Mutations in an antibody Fv directed at SdhE

The binder covered a largely helical surface of the FAD assembly factor SdhE, where aromatic and aliphatic side chains lay among polar and charged ones. All structures and outcomes were computed, not measured, so the effects on binding are predictions that may be mistaken.

Target sequence: MRELDVLLERYLAGSYQFASSQDKAAFEQILALQDPELARYLLAGHEPTDPAIASVVAQISPRPSVR

Starting Fv: VH: QVQLVQSGAEVKKPGASVKVSCKASGYNFTYYAMNWVRQAPGQGLEWMGNIKPEDGKTNYNEKFKNRVTMTRDTSTSTVYMELSSLRSEDTAVYYCARSSYLNFAYWGQGTLVTVSS VL: DIVMTQSPDSLAVSLGERATINCKSSQSLYDSFLNKNLLTWYQQKPGQPPKLLIYWASSRASGVPDRFSGSGSGTDFTLTISSLQAEDVAVYYCQNTEKLPYTFGGGTKVEIK

Backbone model:
Amino acid sequence: MRELDVLLERYLAGSYQFASSQDKAAFEQILALQDPELARYLLAGHEPTDPAIASVVAQISPRPSVR
Amino acid sequence: QVQLVQSGAEVKKPGASVKVSCKASGYNFTYYAMNWVRQAPGQGLEWMGNIKPEDGKTNYNEKFKNRVTMTRDTSTSTVYMELSSLRSEDTAVYYCARSSYLNFAYWGQGTLVTVSS
Amino acid sequence: DIVMTQSPDSLAVSLGERATINCKSSQSLYDSFLNKNLLTWYQQKPGQPPKLLIYWASSRASGVPDRFSGSGSGTDFTLTISSLQAEDVAVYYCQNTEKLPYTFGGGTKVEIK
């Protein structure tokens, strides 16, 4: 899914170089998700229950300001 | 299309400082790390450091860490690299390069800095 | 720092022949979180910035001809030009992007024999 690939590339290009080992491990878990679950977190704004994954998801796809 | 446009050539004396700018366009400036790489005449490439434009965090090559400062201005989509206490061996072309898949897909045109007495 | 060693320093190859450039890192470039070897190849012609050729050891960048290929893993990597063309005369650099600082190899100059 192209939209997901863009968001994952963006994390690699902008954040991964500054990430802790904990964040890298969480990102590894995010990469292992199937596309439907990944889209729920990165595109649809669903919050993961694992705080480590939620932190990295927020870095990949920060929530927009309330209008 | 991604463009990185650097400031013009500089001539400096030993002991001075230089500040090179790199203006980005064609993408969201805060999403991608910016790197600085230099190349002395006839020599290879040397990574100097990078900056995360979102929050200004940096990683410096230890070789330069006491002399280099990288900053950004998000309102102008511009990254700056300042090198102080210049020596003749700092004569080089200085490139900005934007990260992609943990590689440097986009490069500025380069800025020649000449350090001579 | 990871030391990147390229060999040979220069290489003369006849048009249409294979050119092989080696890059060795002092530490493994395998990133276990990404399951990738973070080794990058660039081409540089005089007066130009480097151009990305290969990333993650073997992935060809957009617009790079099929004659360019990358291989290897861990500490030993190879750039191959399967049929050298006149426009391939350049200096080639490998780069570590696994561990900071992101060090480059010393370069390999490729010329027409």

H: and L: mark the binder's heavy and light chains, and unprefixed residues belong to the target. Numbering is sequential along each chain. Each variant was compared with the parent sequence, the best design up to that point.

(1) H:K52M + H:R98L + H:Y101H + L:Y102H altered three loops. H:K52 had rested on F18, H:Y101 on E9 and L:Y102 on Q17, while H:R98 grazed E9. The variant came out far behind in the prediction. No reliable pose emerged, so the loss could not be traced to any one mutation.

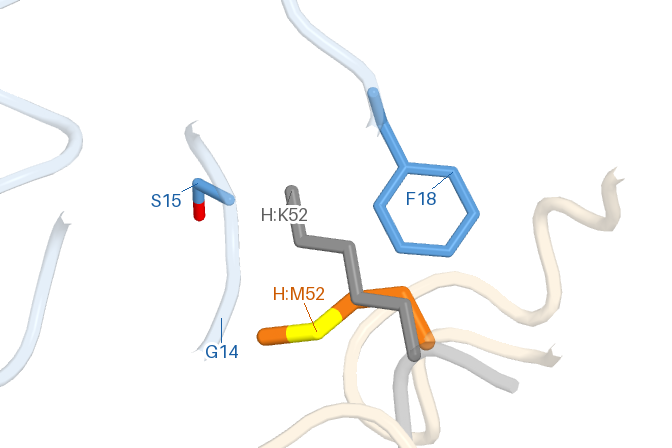
H:K52M near G14, S15 and F18, with the old side chain in gray, the new one in orange and target residues in blue. In every panel, a dashed line is a polar contact in that particular model; the text counts only contacts that most of the models share.

(2) In CDR-L1, L:D31G + L:F33L replaced an aspartate hydrogen-bonded to Y16 and a ring lying against K24 and A25. The prediction put this variant level with the parent sequence. Glycine made no lasting contact, but leucine settled against Y16, F27, E28 and L31. That packing may have offset the missing hydrogen bond.

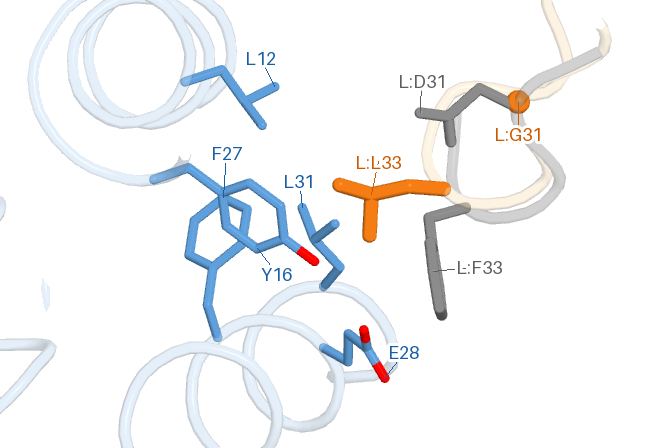
L:F33L and L:D31G near Y16, F27, E28 and L31, with the old binder superimposed on the new pose.

(3) H:K57I + H:S99Y changed a CDR-H2 lysine on F18 and a CDR-H3 serine that touched A13 and hydrogen-bonded to Q17. The pair came out behind in the prediction. Isoleucine only brushed F18, tyrosine met Q17 without a hydrogen bond, and H:S100 lost its bonds to E9 and the A13 backbone. The larger ring may have displaced CDR-H3.

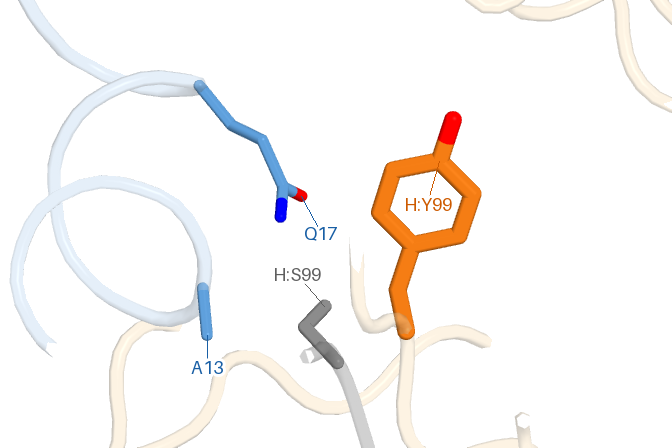
H:S99Y beside A13 and Q17.

(4) L:F33H + L:T97M exchanged the ring on K24 and A25, along with a CDR-L3 threonine that had no lasting target contact. This variant came out ahead in the prediction and became the parent sequence. Histidine kept the packing and added a hydrogen bond to E28, while methionine stayed off the target. A polar ring plausibly suited this charged patch, although neither mutation was tested alone.

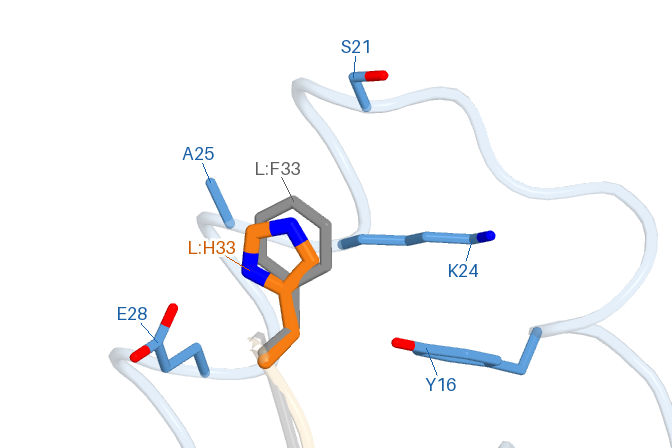
L:F33H among Y16, S21, K24, A25 and E28.

(5) H:Y32P + H:S100Q replaced a CDR-H1 tyrosine on A13 and a serine whose backbone bonded to that of A13. The predicted outcome was essentially unchanged. Proline only skimmed A13 and G14, and glutamine retained the backbone hydrogen bond, which does not directly involve the side chain.

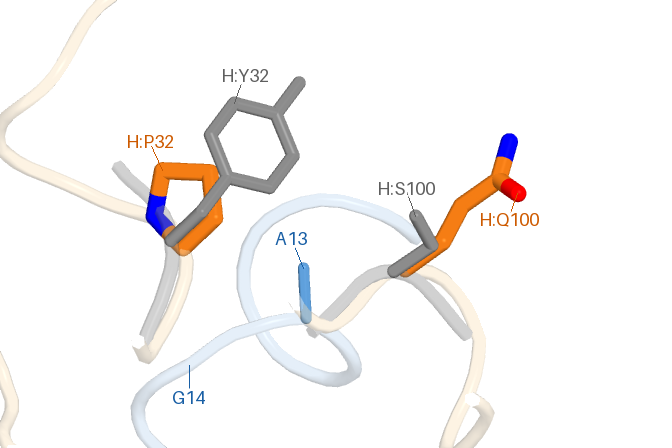
H:S100Q and H:Y32P beside A13 and G14.

(6) H:Y31K + H:T58I involved a CDR-H1 tyrosine that packed against and hydrogen-bonded to R10, and a CDR-H2 threonine at the margin of F18. The variant drew level in the prediction. Lysine still lay against R10 without the bond, isoleucine remained marginal, and H:K52 gained a hydrogen bond to S15. These small shifts may have balanced out.

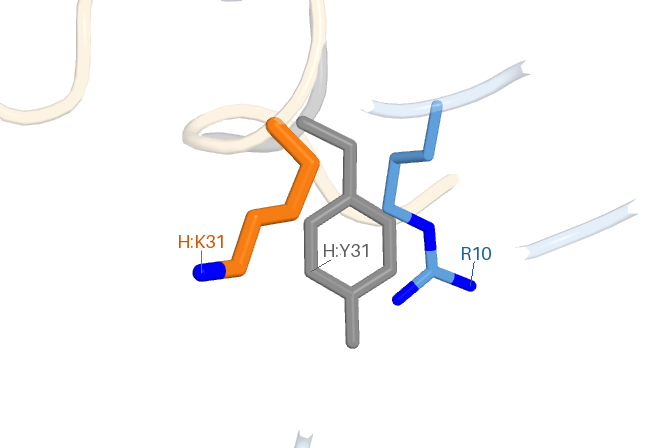
H:Y31K next to R10.

(7) H:N50Y + L:H33F enlarged a CDR-H2 residue on F18 and returned the E28-bonded histidine to phenylalanine. In the prediction, the variant fell far behind. Tyrosine contacted Q17 and F18, but H:A33 lost F18 and H:N59 lost its bond to the Q17 backbone. Phenylalanine touched S21, K24 and A25, with no bond to E28. Crowding near F18 and the missing histidine may both have counted, despite a new salt bridge between H:R98 and E9.

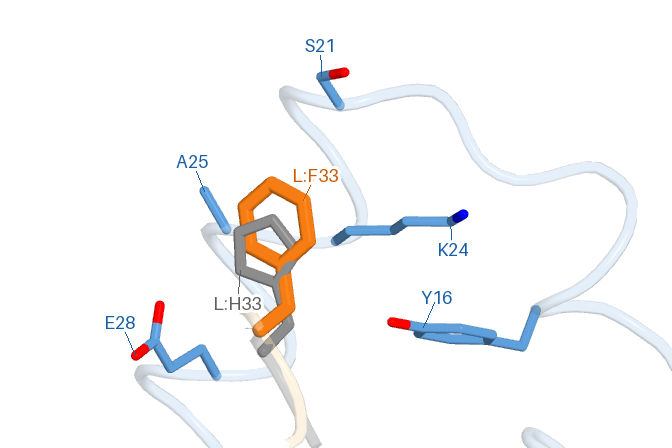
L:H33F among Y16, S21, K24, A25 and E28.

(8) H:T58I + L:S32N changed residues that only grazed F18 and E28, respectively. The prediction left the variant about even with the parent sequence. Both replacements stayed just as peripheral, which probably explained the small effect.

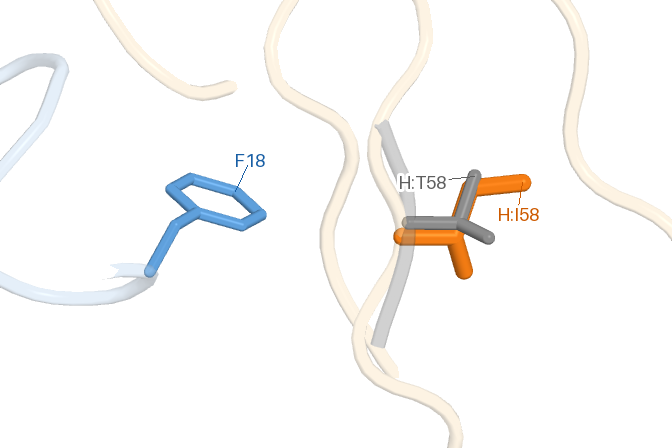
H:T58I near F18.

(9) H:Y31H + H:Y32D + H:N50S + L:L34R replaced heavy-chain residues on R10, A13 and F18, plus a CDR-L1 leucine nestled against L12, Y16 and F27. This combination came out far behind in the prediction and yielded no dependable pose. A charged arginine on that hydrophobic patch was a plausible cause, but the other mutations could have contributed.

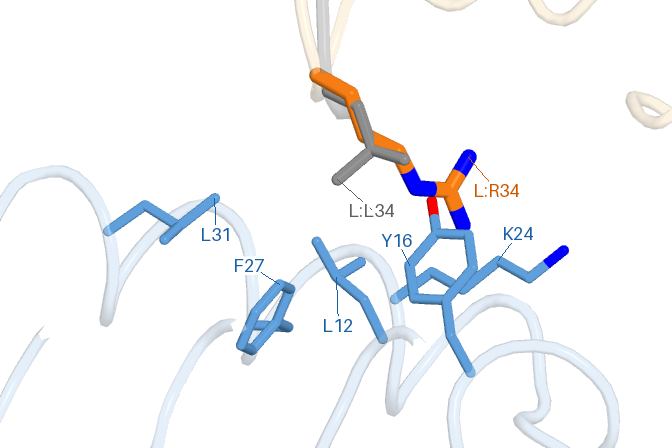
L:L34R near L12, Y16 and F27, with the variant superimposed on the earlier design's pose.

(10) H:N50I + H:Y101R altered the asparagine on F18 and a CDR-H3 tyrosine that packed against and hydrogen-bonded to E9. The variant was neither ahead nor behind in the prediction. Isoleucine contacted Q17 and F18, and arginine formed a salt bridge with E9. Any benefit may have been cancelled as H:A33 lost F18 and H:N59 lost its bond to the Q17 backbone.

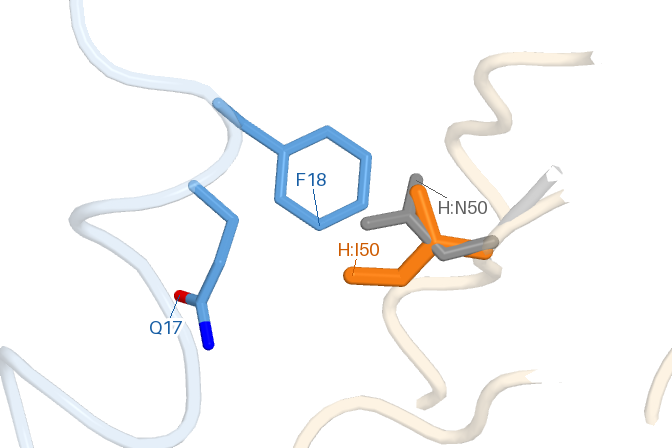
H:N50I beside Q17 and F18.

(11) H:K57N + H:N103S + L:D31N + L:L34I changed the lysine on F18, a CDR-H3 residue without lasting target contact, the aspartate bonded to Y16 and the leucine on L12, Y16 and F27. The prediction placed the variant behind. The new asparagines kept the F18 contact and the Y16 bond, and serine stayed off the target. Isoleucine touched F27 and L31 but left L12 and Y16, suggesting that shape mattered as well as hydrophobicity. H:S100 also lost its backbone bond to A13.

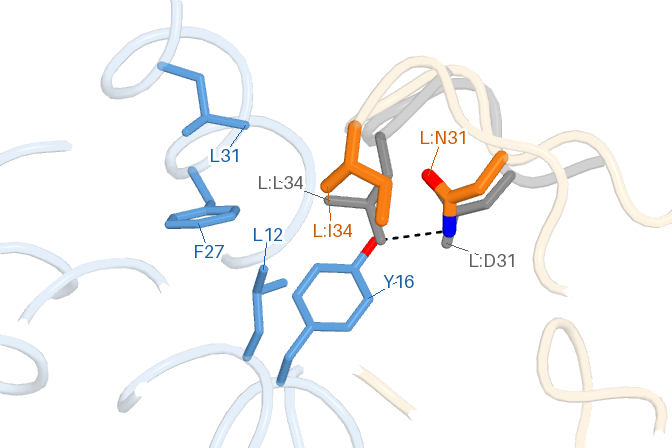
L:L34I and L:D31N near L12, Y16, F27 and L31.

(12) H:N59F + H:Y101R replaced a CDR-H2 asparagine that touched F18 and bonded to the Q17 backbone, together with the tyrosine on E9. The result was behind the parent sequence in the prediction. Phenylalanine made no sustained contact, and arginine touched E9 without a salt bridge. H:N50 also lost F18, and H:S99 its bond to Q17. Since the arginine was tolerated in variant 10, H:N59F was the likelier cause.

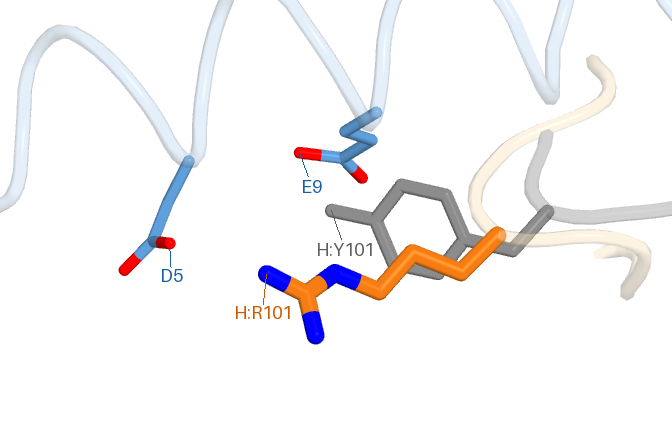
H:Y101R near D5 and E9.

(13) H:N59L + L:L34T changed that same asparagine at Q17 and F18, and the leucine on L12, Y16 and F27. This variant came out behind in the prediction. The heavy-chain leucine kept F18 but could not bond to Q17, and threonine reached only Y16. Poorer coverage of the hydrophobic patch probably contributed.

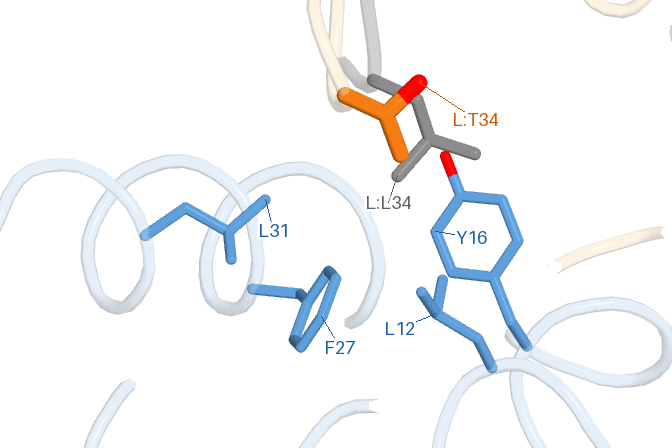
L:L34T near L12, Y16, F27 and L31.

(14) H:N50S + H:K57Q substituted two CDR-H2 residues that lay against F18. The prediction put the pair ahead, and both mutations entered the parent sequence. Each new side chain kept contact with F18, while H:S50 and H:N35 gained hydrogen bonds to Q17. Better polar pairing with Q17 was a likely reason, though the share of each mutation was unknown.

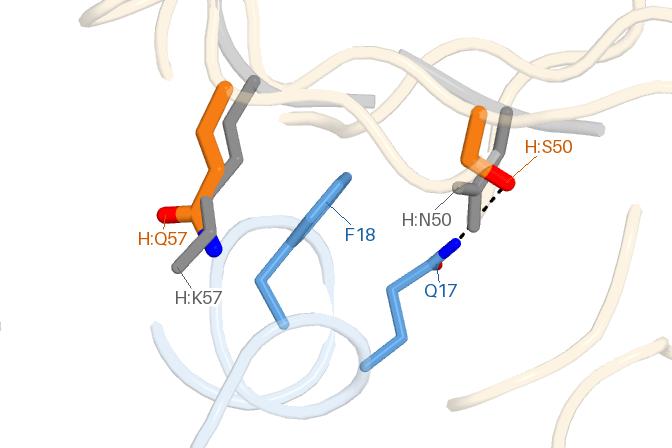
H:N50S and H:K57Q beside Q17 and F18.

(15) H:T30F + L:W56I replaced a CDR-H1 threonine with no lasting target contact and a CDR-L2 tryptophan that by now only brushed L12. The variant came out even in the prediction. Neither new residue engaged the target steadily, so both positions appeared peripheral.

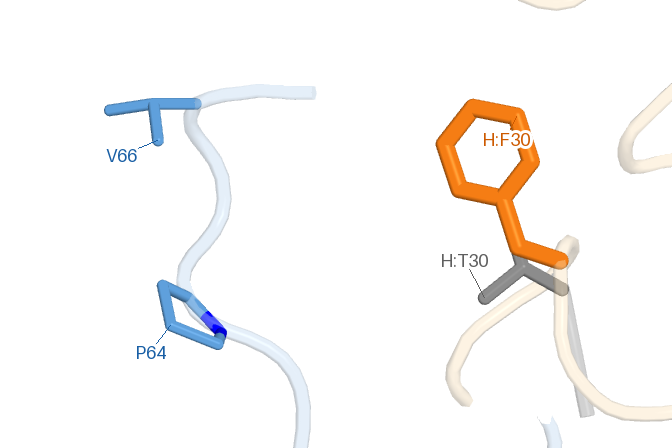
H:T30F with P64 and V66.

(16) H:E54Q + H:Q57K + L:D31N + L:H33F altered a CDR-H2 glutamate grazing P62, the glutamine on F18, the aspartate bonded to Y16 and the histidine bonded to E28. The variant finished far behind in the prediction. H:Q54 had no lasting contact, H:K57 still touched F18, and L:N31 kept the Y16 bond. L:F33 met E28 without a hydrogen bond and left K24 and A25. Undoing mutations from both earlier gains probably accounted for part of the loss.

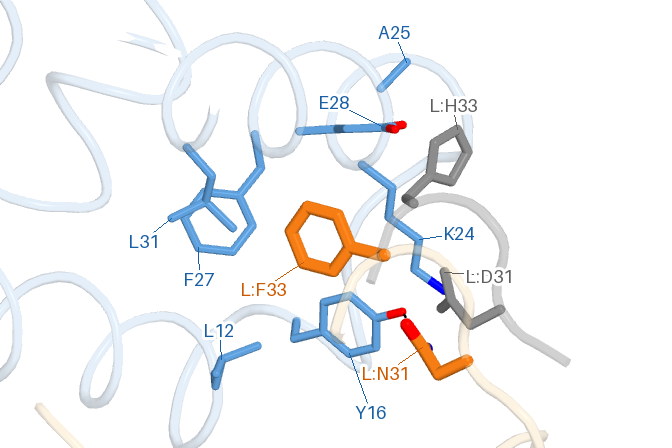
L:H33F and L:D31N near Y16, K24, A25, F27 and E28.

(17) H:S50N + H:K52R + H:Y101S + L:Y102N changed the serine on Q17 and F18, the lysine on S15 and F18, the tyrosine bonded to E9 and the CDR-L3 tyrosine resting on Q17. This variant came out ahead in the prediction and became the parent sequence. The restored H:N50 bonded to Q17, H:R52 lay against F18, and H:S101 made only glancing contacts. L:N102 added a hydrogen bond to Q17, whereas H:N35 and H:N59 lost theirs. Amide partners may have suited Q17, but the contacts did not clearly explain the gain.

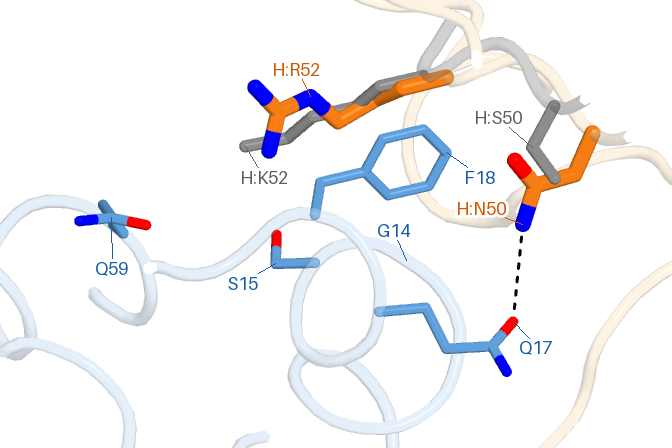
H:K52R and H:S50N near G14, S15, Q17 and F18.

(18) H:Y31R + H:S100D replaced the tyrosine, now packed against R10 and R63, and the serine backbone-bonded to A13. The pair ended behind in the prediction. Aspartate kept the backbone bond, but arginine brought its positive charge close to R10. Repulsion may have contributed, although lysine had been tolerated there in variant 6, so charge alone was an incomplete explanation.

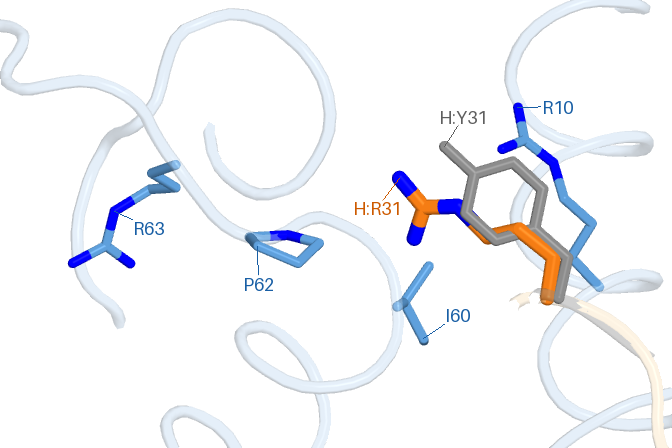
H:Y31R near R10, I60, P62 and R63.

Variant 17 was the best overall, far ahead of the starting design in the prediction and with a confidently modelled interface. It carried H:K52R + H:K57Q + H:Y101S + L:F33H + L:T97M + L:Y102N, with H:N50 back to its original identity.

Final Fv: VH: QVQLVQSGAEVKKPGASVKVSCKASGYNFTYYAMNWVRQAPGQGLEWMGNIRPEDGQTNYNEKFKNRVTMTRDTSTSTVYMELSSLRSEDTAVYYCARSSSLNFAYWGQGTLVTVSS VL: DIVMTQSPDSLAVSLGERATINCKSSQSLYDSHLNKNLLTWYQQKPGQPPKLLIYWASSRASGVPDRFSGSGSGTDFTLTISSLQAEDVAVYYCQNMEKLPNTFGGGTKVEIK

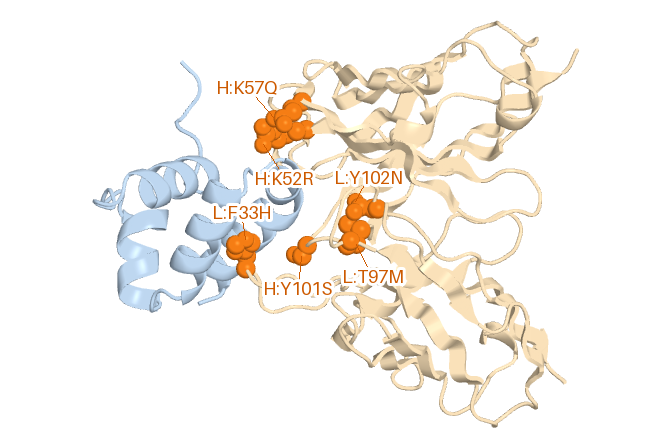
The final complex, with the target in pale blue, the binder in pale orange and side chains differing from the start as orange spheres.

The predictions favored a binder that surrounded Q17 and F18 with polar side chains able to pack as well as hydrogen-bond. Asparagine at L:102 and asparagine or serine at H:50 paired with Q17, while H:A33, H:R52, H:Q57 and H:N59 covered F18. The backbones of H:A33 and H:S100 held A13, with a small serine beside it at H:99. Leucines at L:34 and H:102 covered the hydrophobic patch around L12 and Y16, and L:D31 bonded to Y16. At the charged edges, the favored design placed histidine at L:33 against E28, tyrosine at H:31 against R10 and R63, and glutamate at H:54 in a salt bridge with R63. Close contact between H:101 and E9 appeared dispensable.

Because mutations were always combined, the cautions remained inferences. The predictions disfavored variants that replaced L:L34, returned L:33 to phenylalanine, put tyrosine at H:50 or H:99, made H:59 hydrophobic, or placed arginine at H:31 beside R10.